The starting design was a nanobody that sat against a galectin from the Mormyridae, using its CDR3 loop, part of CDR2 and a patch of framework. The target sequence may represent just one domain of that protein. Every structure and binding effect described here was computed, and none was measured.

Target sequence: MNLTMTGMPLKATKQLKITAIPNLDARRFMISVGHQENATALIFDVRFNHQGDLRVIILNSLRNGSYSTEKREKHFLFQEAKEFEITITFNREEFHVKIPDDYPVSFPNCFGDDQYSFIQVFGDINIKSFNIE

Starting nanobody: QVQLQESGGGLVQPGGSLRLSCAASGSFVSNYDMGWYRQPPGKQREWVATITVKDEIRYADSVKGRFAISRDNAKNTVYLQMNDLKPEDTAVYYCNAERFFRESWGQGTQVTVSS

Modelled complex:
Amino acid sequence: MNLTMTGMPLKATKQLKITAIPNLDARRFMISVGHQENATALIFDVRFNHQGDLRVIILNSLRNGSYSTEKREKHFLFQEAKEFEITITFNREEFHVKIPDDYPVSFPNCFGDDQYSFIQVFGDINIKSFNIE
Amino acid sequence: QVQLQESGGGLVQPGGSLRLSCAASGSFVSNYDMGWYRQPPGKQREWVATITVKDEIRYADSVKGRFAISRDNAKNTVYLQMNDLKPEDTAVYYCNAERFFRESWGQGTQVTVSS
Repeated sequence: MNLTMTGMPLKATKQLKITAIPNLDARRFMISVGHQENATALIFDVRFNHQGDLRVIILNSLRNGSYSTEKREKHFLFQEAKEFEITITFNREEFHVKIPDDYPVSFPNCFGDDQYSFIQVFGDINIKSFNIE
Repeated sequence: QVQLQESGGGLVQPGGSLRLSCAASGSFVSNYDMGWYRQPPGKQREWVATITVKDEIRYADSVKGRFAISRDNAKNTVYLQMNDLKPEDTAVYYCNAERFFRESWGQGTQVTVSS
């Protein structure tokens, strides 16, 4: 699944809600929020089984083509073939991601911007809804 | 778009060594997380090794200590040095390039470890 949204900014006063179902054989999926592919303020990388990572979430940012220091979150309640909802909010200082069972994960907003217009969803999921509200 | 071509596969005895090469064209290996995967007969493709754009290296537990991944930017090539080969290392070996949210794969090279 590849979804790219441009031209509809996610503002700090709004929230992004994504409902999706991981494939039965899912290995990983990612959600990114930023300005463009090489300028991404939040990478939210959910790994079921990818490159030696098993059931871990990796958060990072990408500035001018260079990754920052990753944050690893081991609280992992995503299940293959089970529908989930993610809610992403932010301010100039932090991103806040609610993952399954409303567990909060945070990551610094190192760009410090209050809106982002380039949103991607990539990987082994089937998207059911994508809402900025 | 990067194109990948593996070579160096073949038949080898248990305990032997083999070096696989992955030649890249259309882009530079230095811009990608480069990896090796393998597909044993009748099984799903499995991850073997990765070398990141920052030169961080990771291995699957089954090959750690026996295999070594390396990248030669001048030759635009990634290698997999395989030592102390075992029958269970028999597989088609694939080179993989990952950048941002995109993957490219080679066509594979056969490695057979047999008496």

Numbering runs sequentially along each chain, with no antibody scheme, and mutations always refer to the binder. In the starting pose, the binder's framework W47 lay against target Q51 and G52. In CDR2, R58 formed a salt bridge with target D53 and a hydrogen bond to the Q51 backbone, close to the target's positively charged R47 and R72. In CDR3, E98 paired with target R28 and hydrogen-bonded to H50 and Q51. The binder's F101 rested on target M30, S32, Q120 and F122, while its R102 paired with target E37. This design was the first parent, meaning the best design so far, from which each mutant was made and against which it was judged.

The first mutant combined R58Y, F101N and R102N, and predicted binding was greatly reduced. No reliable pose emerged, so the new contacts were unknown. Neutral side chains could not have kept the salt bridges to target D53 and E37, and asparagine offered little to replace the phenyl ring against target M30 and F122.

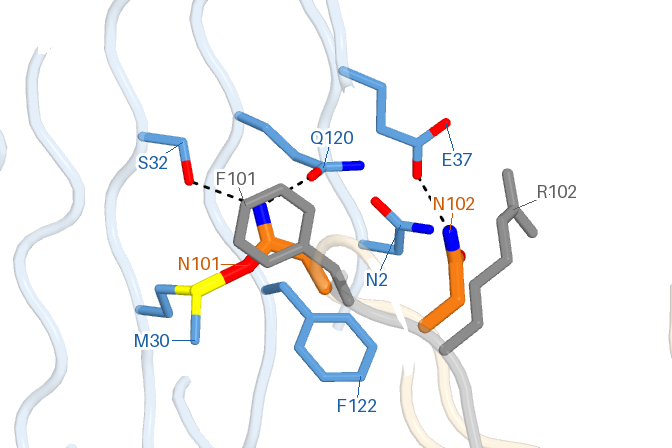
F101N and R102N near target M30, E37 and F122, with old side chains in gray, new ones in orange and target residues in blue. The close-ups each come from a single predicted structure, whose polar contacts are dashed; the text goes by what most predictions agree on, which may be fewer bonds.

With R58Q, F101H and E103R, affinity was also expected to drop sharply. The binder's E103 had only grazed target H50, but the other mutations removed the charge facing target D53 and made the ring at 101 more polar. The complex could not be placed with confidence, and the parent stayed.

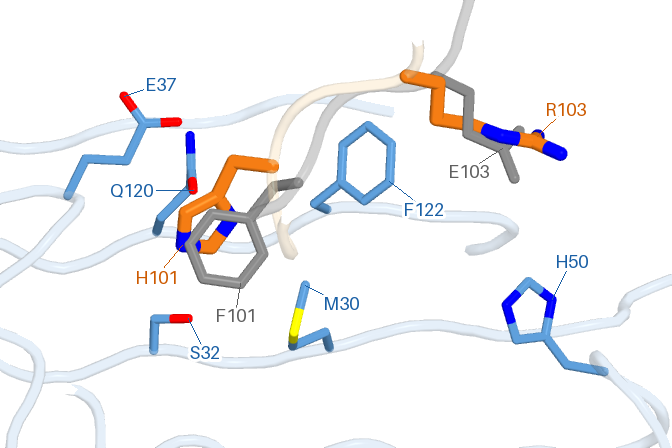
F101H and E103R with target M30, H50 and F122.

Next came F28P and N31R in CDR1, together with R58K, and predicted binding improved. Neither CDR1 position touched the target consistently, before or after. K58 kept the hydrogen bond to the target's Q51 backbone, and in this pose was clear of both target R72 and D53. As the binder shifted, F101 traded target S32 and Q120 for R28 and D45, and E103 gained a salt bridge to target R27. Less repulsion may have helped, though no mutation was tested alone. This mutant became the parent.

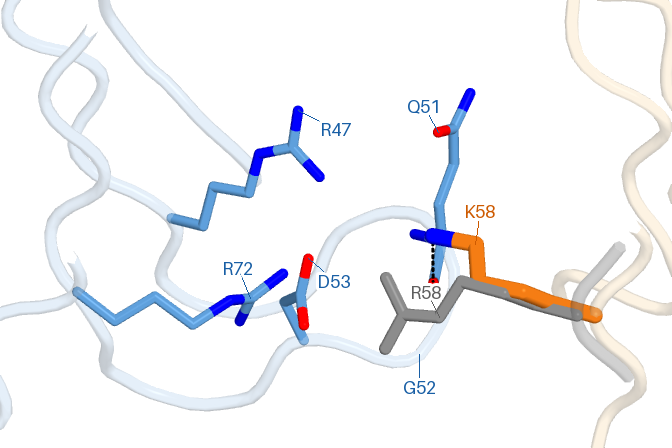
R58K among target R47, Q51, D53 and R72.

T50V, F100M and F101Y together were expected to reduce affinity. In CDR2, V50 made fuller contact with target Q51 than threonine had. In CDR3, M100 lay against target E37, N38 and L62, just as phenylalanine had, and Y101 exchanged target R28 for I43 while keeping M30 and D45. These modest differences did not explain the loss.

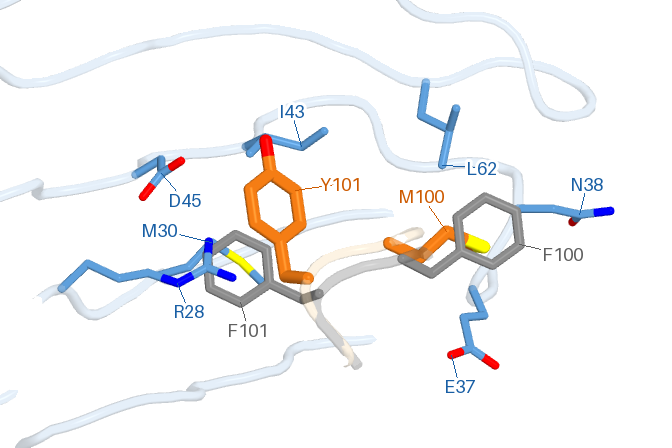
F101Y and F100M with target M30, E37, I43 and L62.

Predicted binding was likewise reduced for F100Y, F101I and R102K. The pose moved, and Y100 spread toward target M30 and I43, hydrogen-bonding to S32, T40 and Q120 and, through its backbone, to Y67. I101 touched target M30 and F122, and K102 paired with target E37, whereas the arginine had leaned on F122. The binder's E103 lost its bridge to target R27. New hydrogen bonds may have gained little here, since polar groups must shed water to form them.

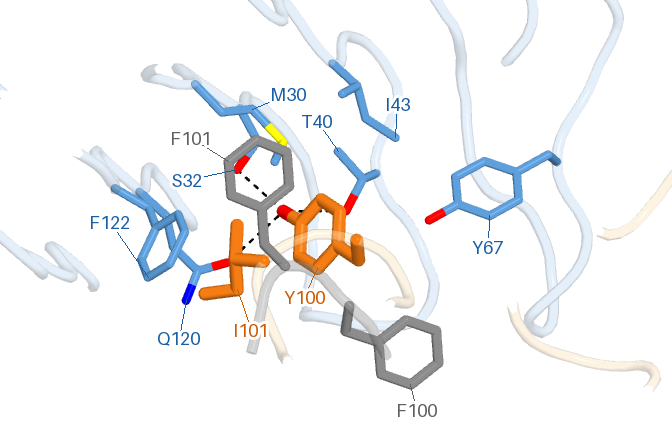
F100Y and F101I with target M30, S32, T40 and Q120.

The pair F100R and R102L gave reduced predicted binding too. R100 hydrogen-bonded to target T40 and the E37 backbone and lay along I43 and L62, while L102 lost the arginine's contact with target F122. In the shifted pose, F101 left target R28 and D45 for Q120. Placing a charge against nonpolar side chains may have been costly, as may the loss of R102.

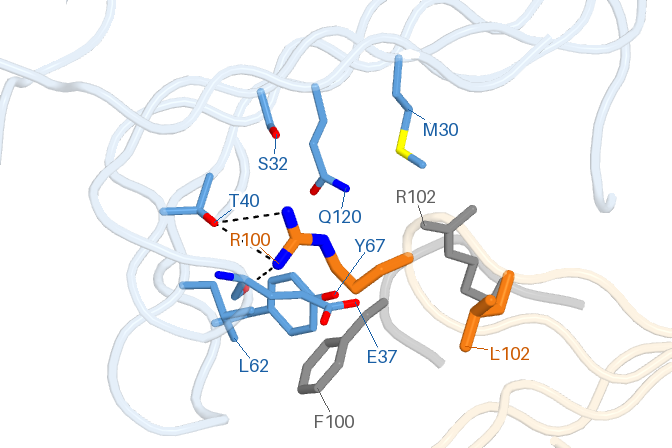
F100R and R102L with target E37, T40 and L62.

A large fall in affinity was expected from F100W, F101L and R102G. W100 kept target L62 and reached M30, but gave up E37 and N38. L101 moved off target R28, M30 and D45 to E37 and Q120, and G102 hardly reached target F122. The bulky indole may have displaced its neighbor, and glycine may have loosened the loop.

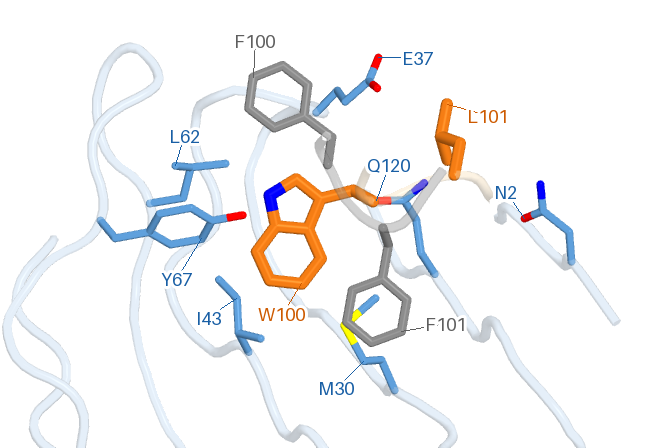
F100W and F101L with target M30, E37, L62 and Q120.

For T50I, K58A and E98D, predicted binding was much reduced, and no dependable pose was found. T50 had only brushed target Q51, but alanine could not supply the lysine's hydrogen bond to that residue's backbone. Aspartate kept the charge at 98 and, being one carbon shorter, may have struggled to reach target R28, H50 and Q51.

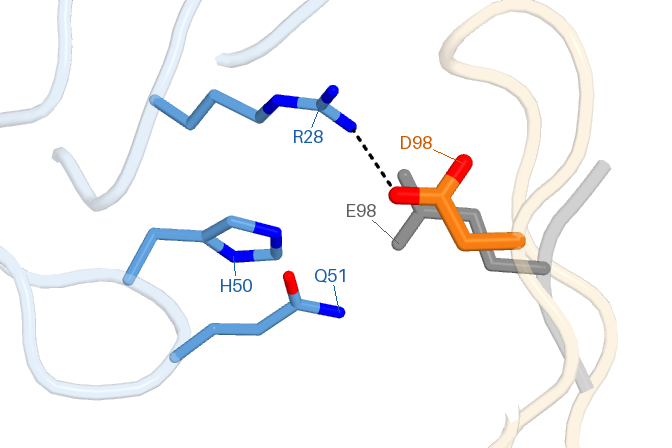
E98D beside target R28, H50 and Q51.

Combining E98G, F101Y and E103I was expected to reduce affinity severely. The acids that had paired with target R28 and R27 were both gone, and the ring that had rested on target M30 now carried a hydroxyl. Losing those charge pairs was a plausible cause, but the pose was too uncertain to show it.

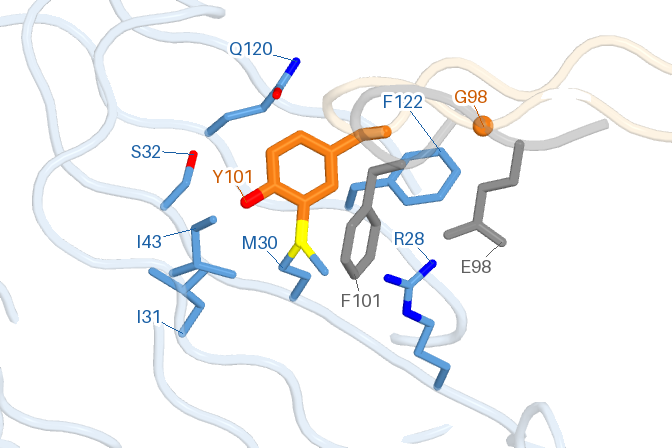
F101Y and E98G with target R28, M30 and F122.

The mutant with K54R, E98Q and E103D showed reduced predicted binding. In CDR2, R54 went beyond the lysine's light touch, lying against target Y67 and hydrogen-bonding to its backbone. Q98, however, made only a hydrogen bond to target R28, losing the salt bridge and the bonds to H50 and Q51. D103 no longer paired with target R27, and F101 slid back toward target S32 and Q120. Glutamine is nearly the same shape as glutamate, which suggested that the charge mattered.

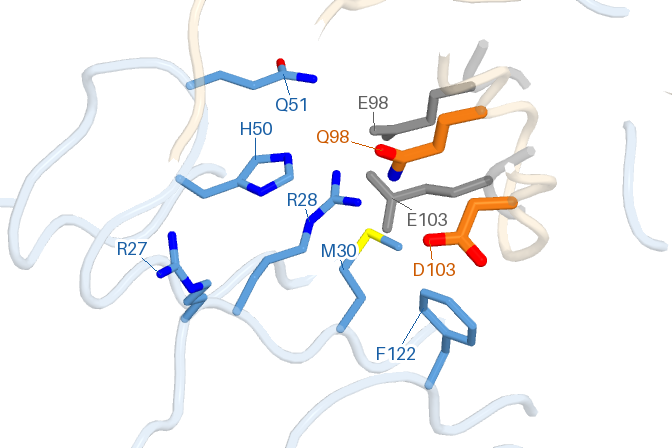
E98Q and E103D with target R27, R28, H50 and Q51.

F100A and F101V were expected to enhance affinity. A100 gave up the ring's contacts with target E37, N38 and L62 and made a backbone hydrogen bond to target Y67. V101 sat on target M30, Q120 and F122. The binder settled differently, losing the bridge from E103 to target R27. Its framework Y37 now hydrogen-bonded to target Q51, its V53 met target Y67, and its R99 met target L62. The smaller pair may have let the surrounding residues fit better, and both mutations were carried forward.

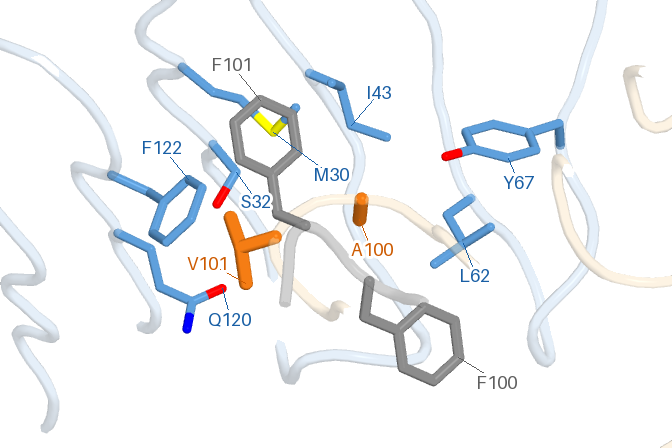
F101V and F100A with target M30, Y67, Q120 and F122.

On this new parent, V53L, K54S and V101R greatly reduced predicted binding. L53 lost the valine's contact with target Y67, and S54 lost a marginal one with target E70. R101 kept target M30 and F122 and hydrogen-bonded to T40, Q120 and the E37 backbone. Elsewhere, the binder's Y37 let go of target Q51, and its R99 left target L62 and G65. The long arginine may have won its contacts at the expense of the wider fit.

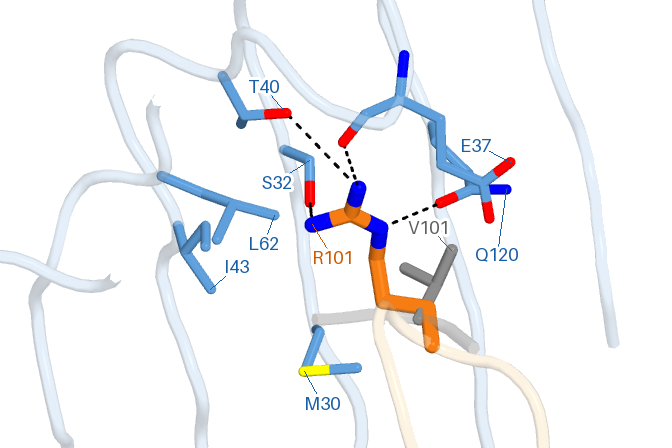
V101R among target M30, E37, T40 and Q120.

Affinity was expected to fall steeply with E98N, V101M and R102N. The asparagines only skimmed their partners, so the salt bridges to target R28 and E37 disappeared, along with the hydrogen bond to target H50. M101 added target I31 and S32 to the valine's contacts, which apparently did not compensate. The binder's Y37 and R99 again lost target Q51 and L62, respectively.

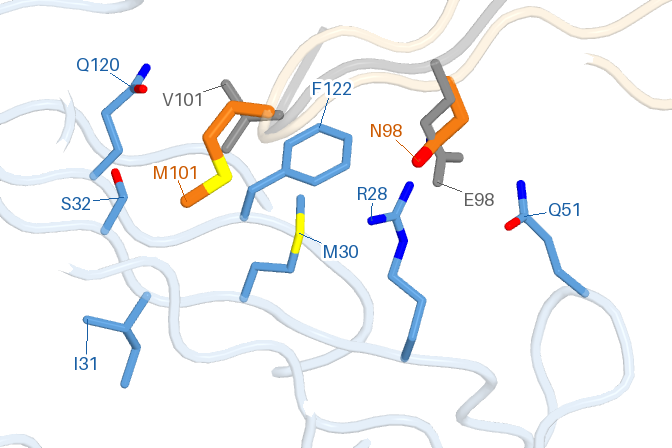
V101M and E98N with target R28, M30, S32 and Q51.

R31Y, K58Y and R99M left predicted binding far below the parent's. In that parent, R31 had hydrogen-bonded to the target's N64 backbone, K58 had paired with target D53, and R99 had lain across target L62, G65 and Y67. The mutant had no credible pose, as with the earlier mutants lacking a positive charge at 58, although each of those also carried other mutations.

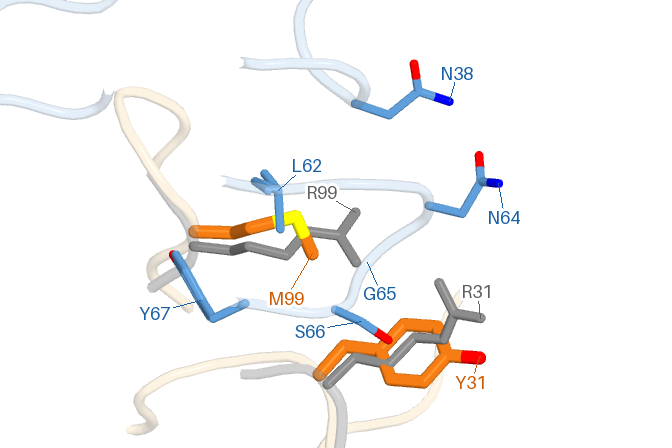
R99M and R31Y near target L62, N64, G65 and Y67.

With E56T, I57L and R99I, predicted binding was improved. T56 removed a negative charge from beside target E70 and made no lasting contact itself, and position 57 stayed out of contact. I99 kept target L62 and Y67, a nonpolar surface well suited to a branched hydrocarbon, while letting go of G65. The binder's E98 gained a salt bridge to target R47. Relief of repulsion and better packing could both have contributed, and this mutant became the parent.

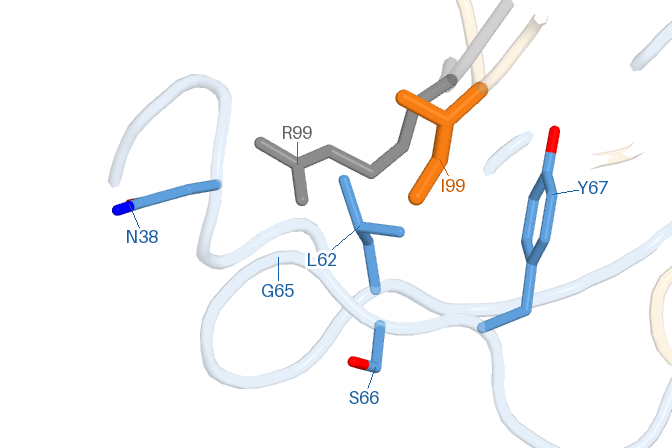
R99I beside target L62, G65 and Y67.

T50L, V53N and E98V were expected to reduce affinity substantially. L50 pressed more fully on target Q51, and N53 stayed on target Y67. V98, though, lost the salt bridges to target R28 and R47 and the hydrogen bonds to H50 and Q51, and the binder's Y37 lost its bond as well. Target R28 found new partners in the binder's E103 and A100 backbone, but these seemed poor substitutes for the glutamate at 98.

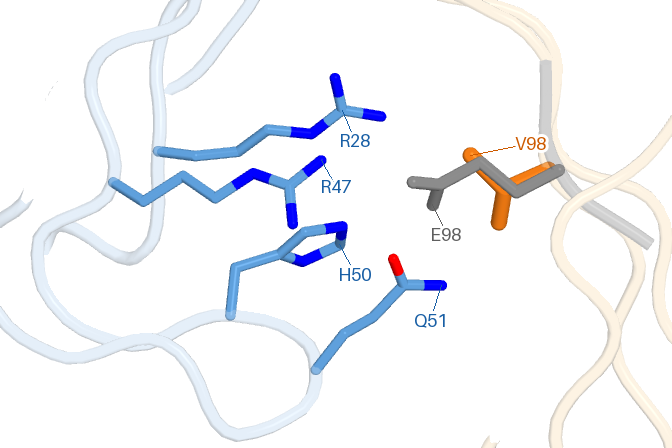
E98V facing target R28, R47, H50 and Q51.

For K58R, I99A and R102N, predicted binding was strongly reduced. R58 behaved like the lysine, pairing with target D53 near R47 and R72. A99 lost target L62 and scarcely reached Y67, and N102 gave up the salt bridge to target E37. The binder's V101 picked up target M30, but its E98 lost target R47. The contacts pointed more toward positions 99 and 102 than toward 58.

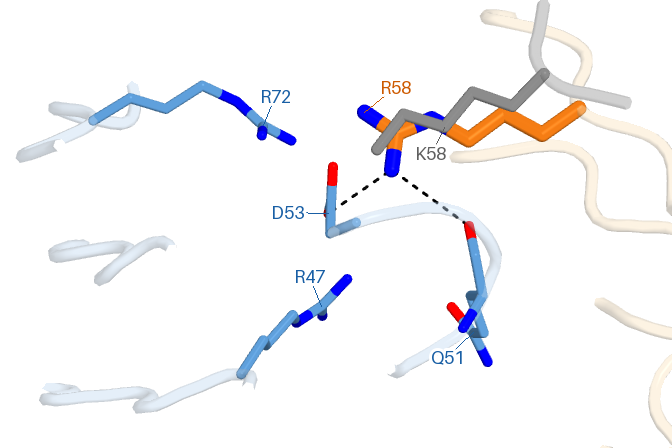
K58R among target R47, Q51, D53 and R72.

The best design overall was therefore the parent carrying F28P, N31R, E56T, I57L, R58K, R99I, F100A and F101V. Its predicted binding was greatly improved over the start, and its interface was modelled with confidence.

Final nanobody: QVQLQESGGGLVQPGGSLRLSCAASGSPVSRYDMGWYRQPPGKQREWVATITVKDTLKYADSVKGRFAISRDNAKNTVYLQMNDLKPEDTAVYYCNAEIAVRESWGQGTQVTVSS

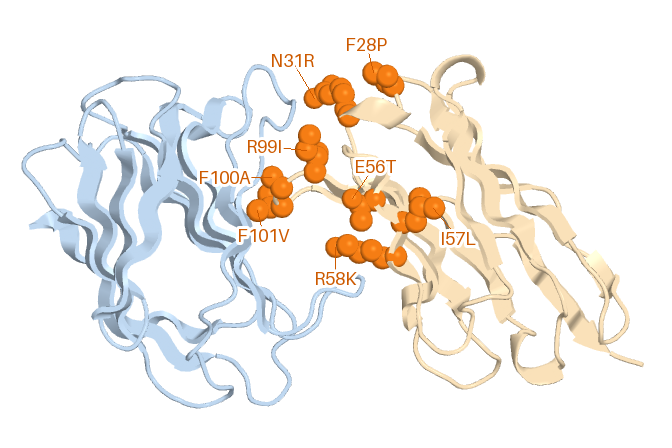
The whole final complex, with the target in pale blue, the binder in pale orange and side chains that differ from the start as orange spheres.

Because mutations always came in groups, the preferences at single positions remained inferences. The predictions favored glutamate at binder position 98, reaching target R28, R47, H50 and Q51; every mutant with a shorter or neutral residue there fared worse. They favored positive charges on either side, with lysine at 58 for target D53 and arginine at 102 for target E37.

Within CDR3, they favored compact nonpolar side chains: isoleucine at 99 against target L62 and Y67, alanine at 100 with its backbone bonded to target Y67, and valine at 101 against target Q120 and F122. Around these, the binder's Y37 and W47 held the target's Q51 and G52 loop, its V53 rested on target Y67, and its R31 on target G65. What the predictions disfavored was neutralizing 58, 98 or 102, trimming 99 to alanine, or putting long or bulky side chains at 100 and 101, even when those side chains made extra contacts.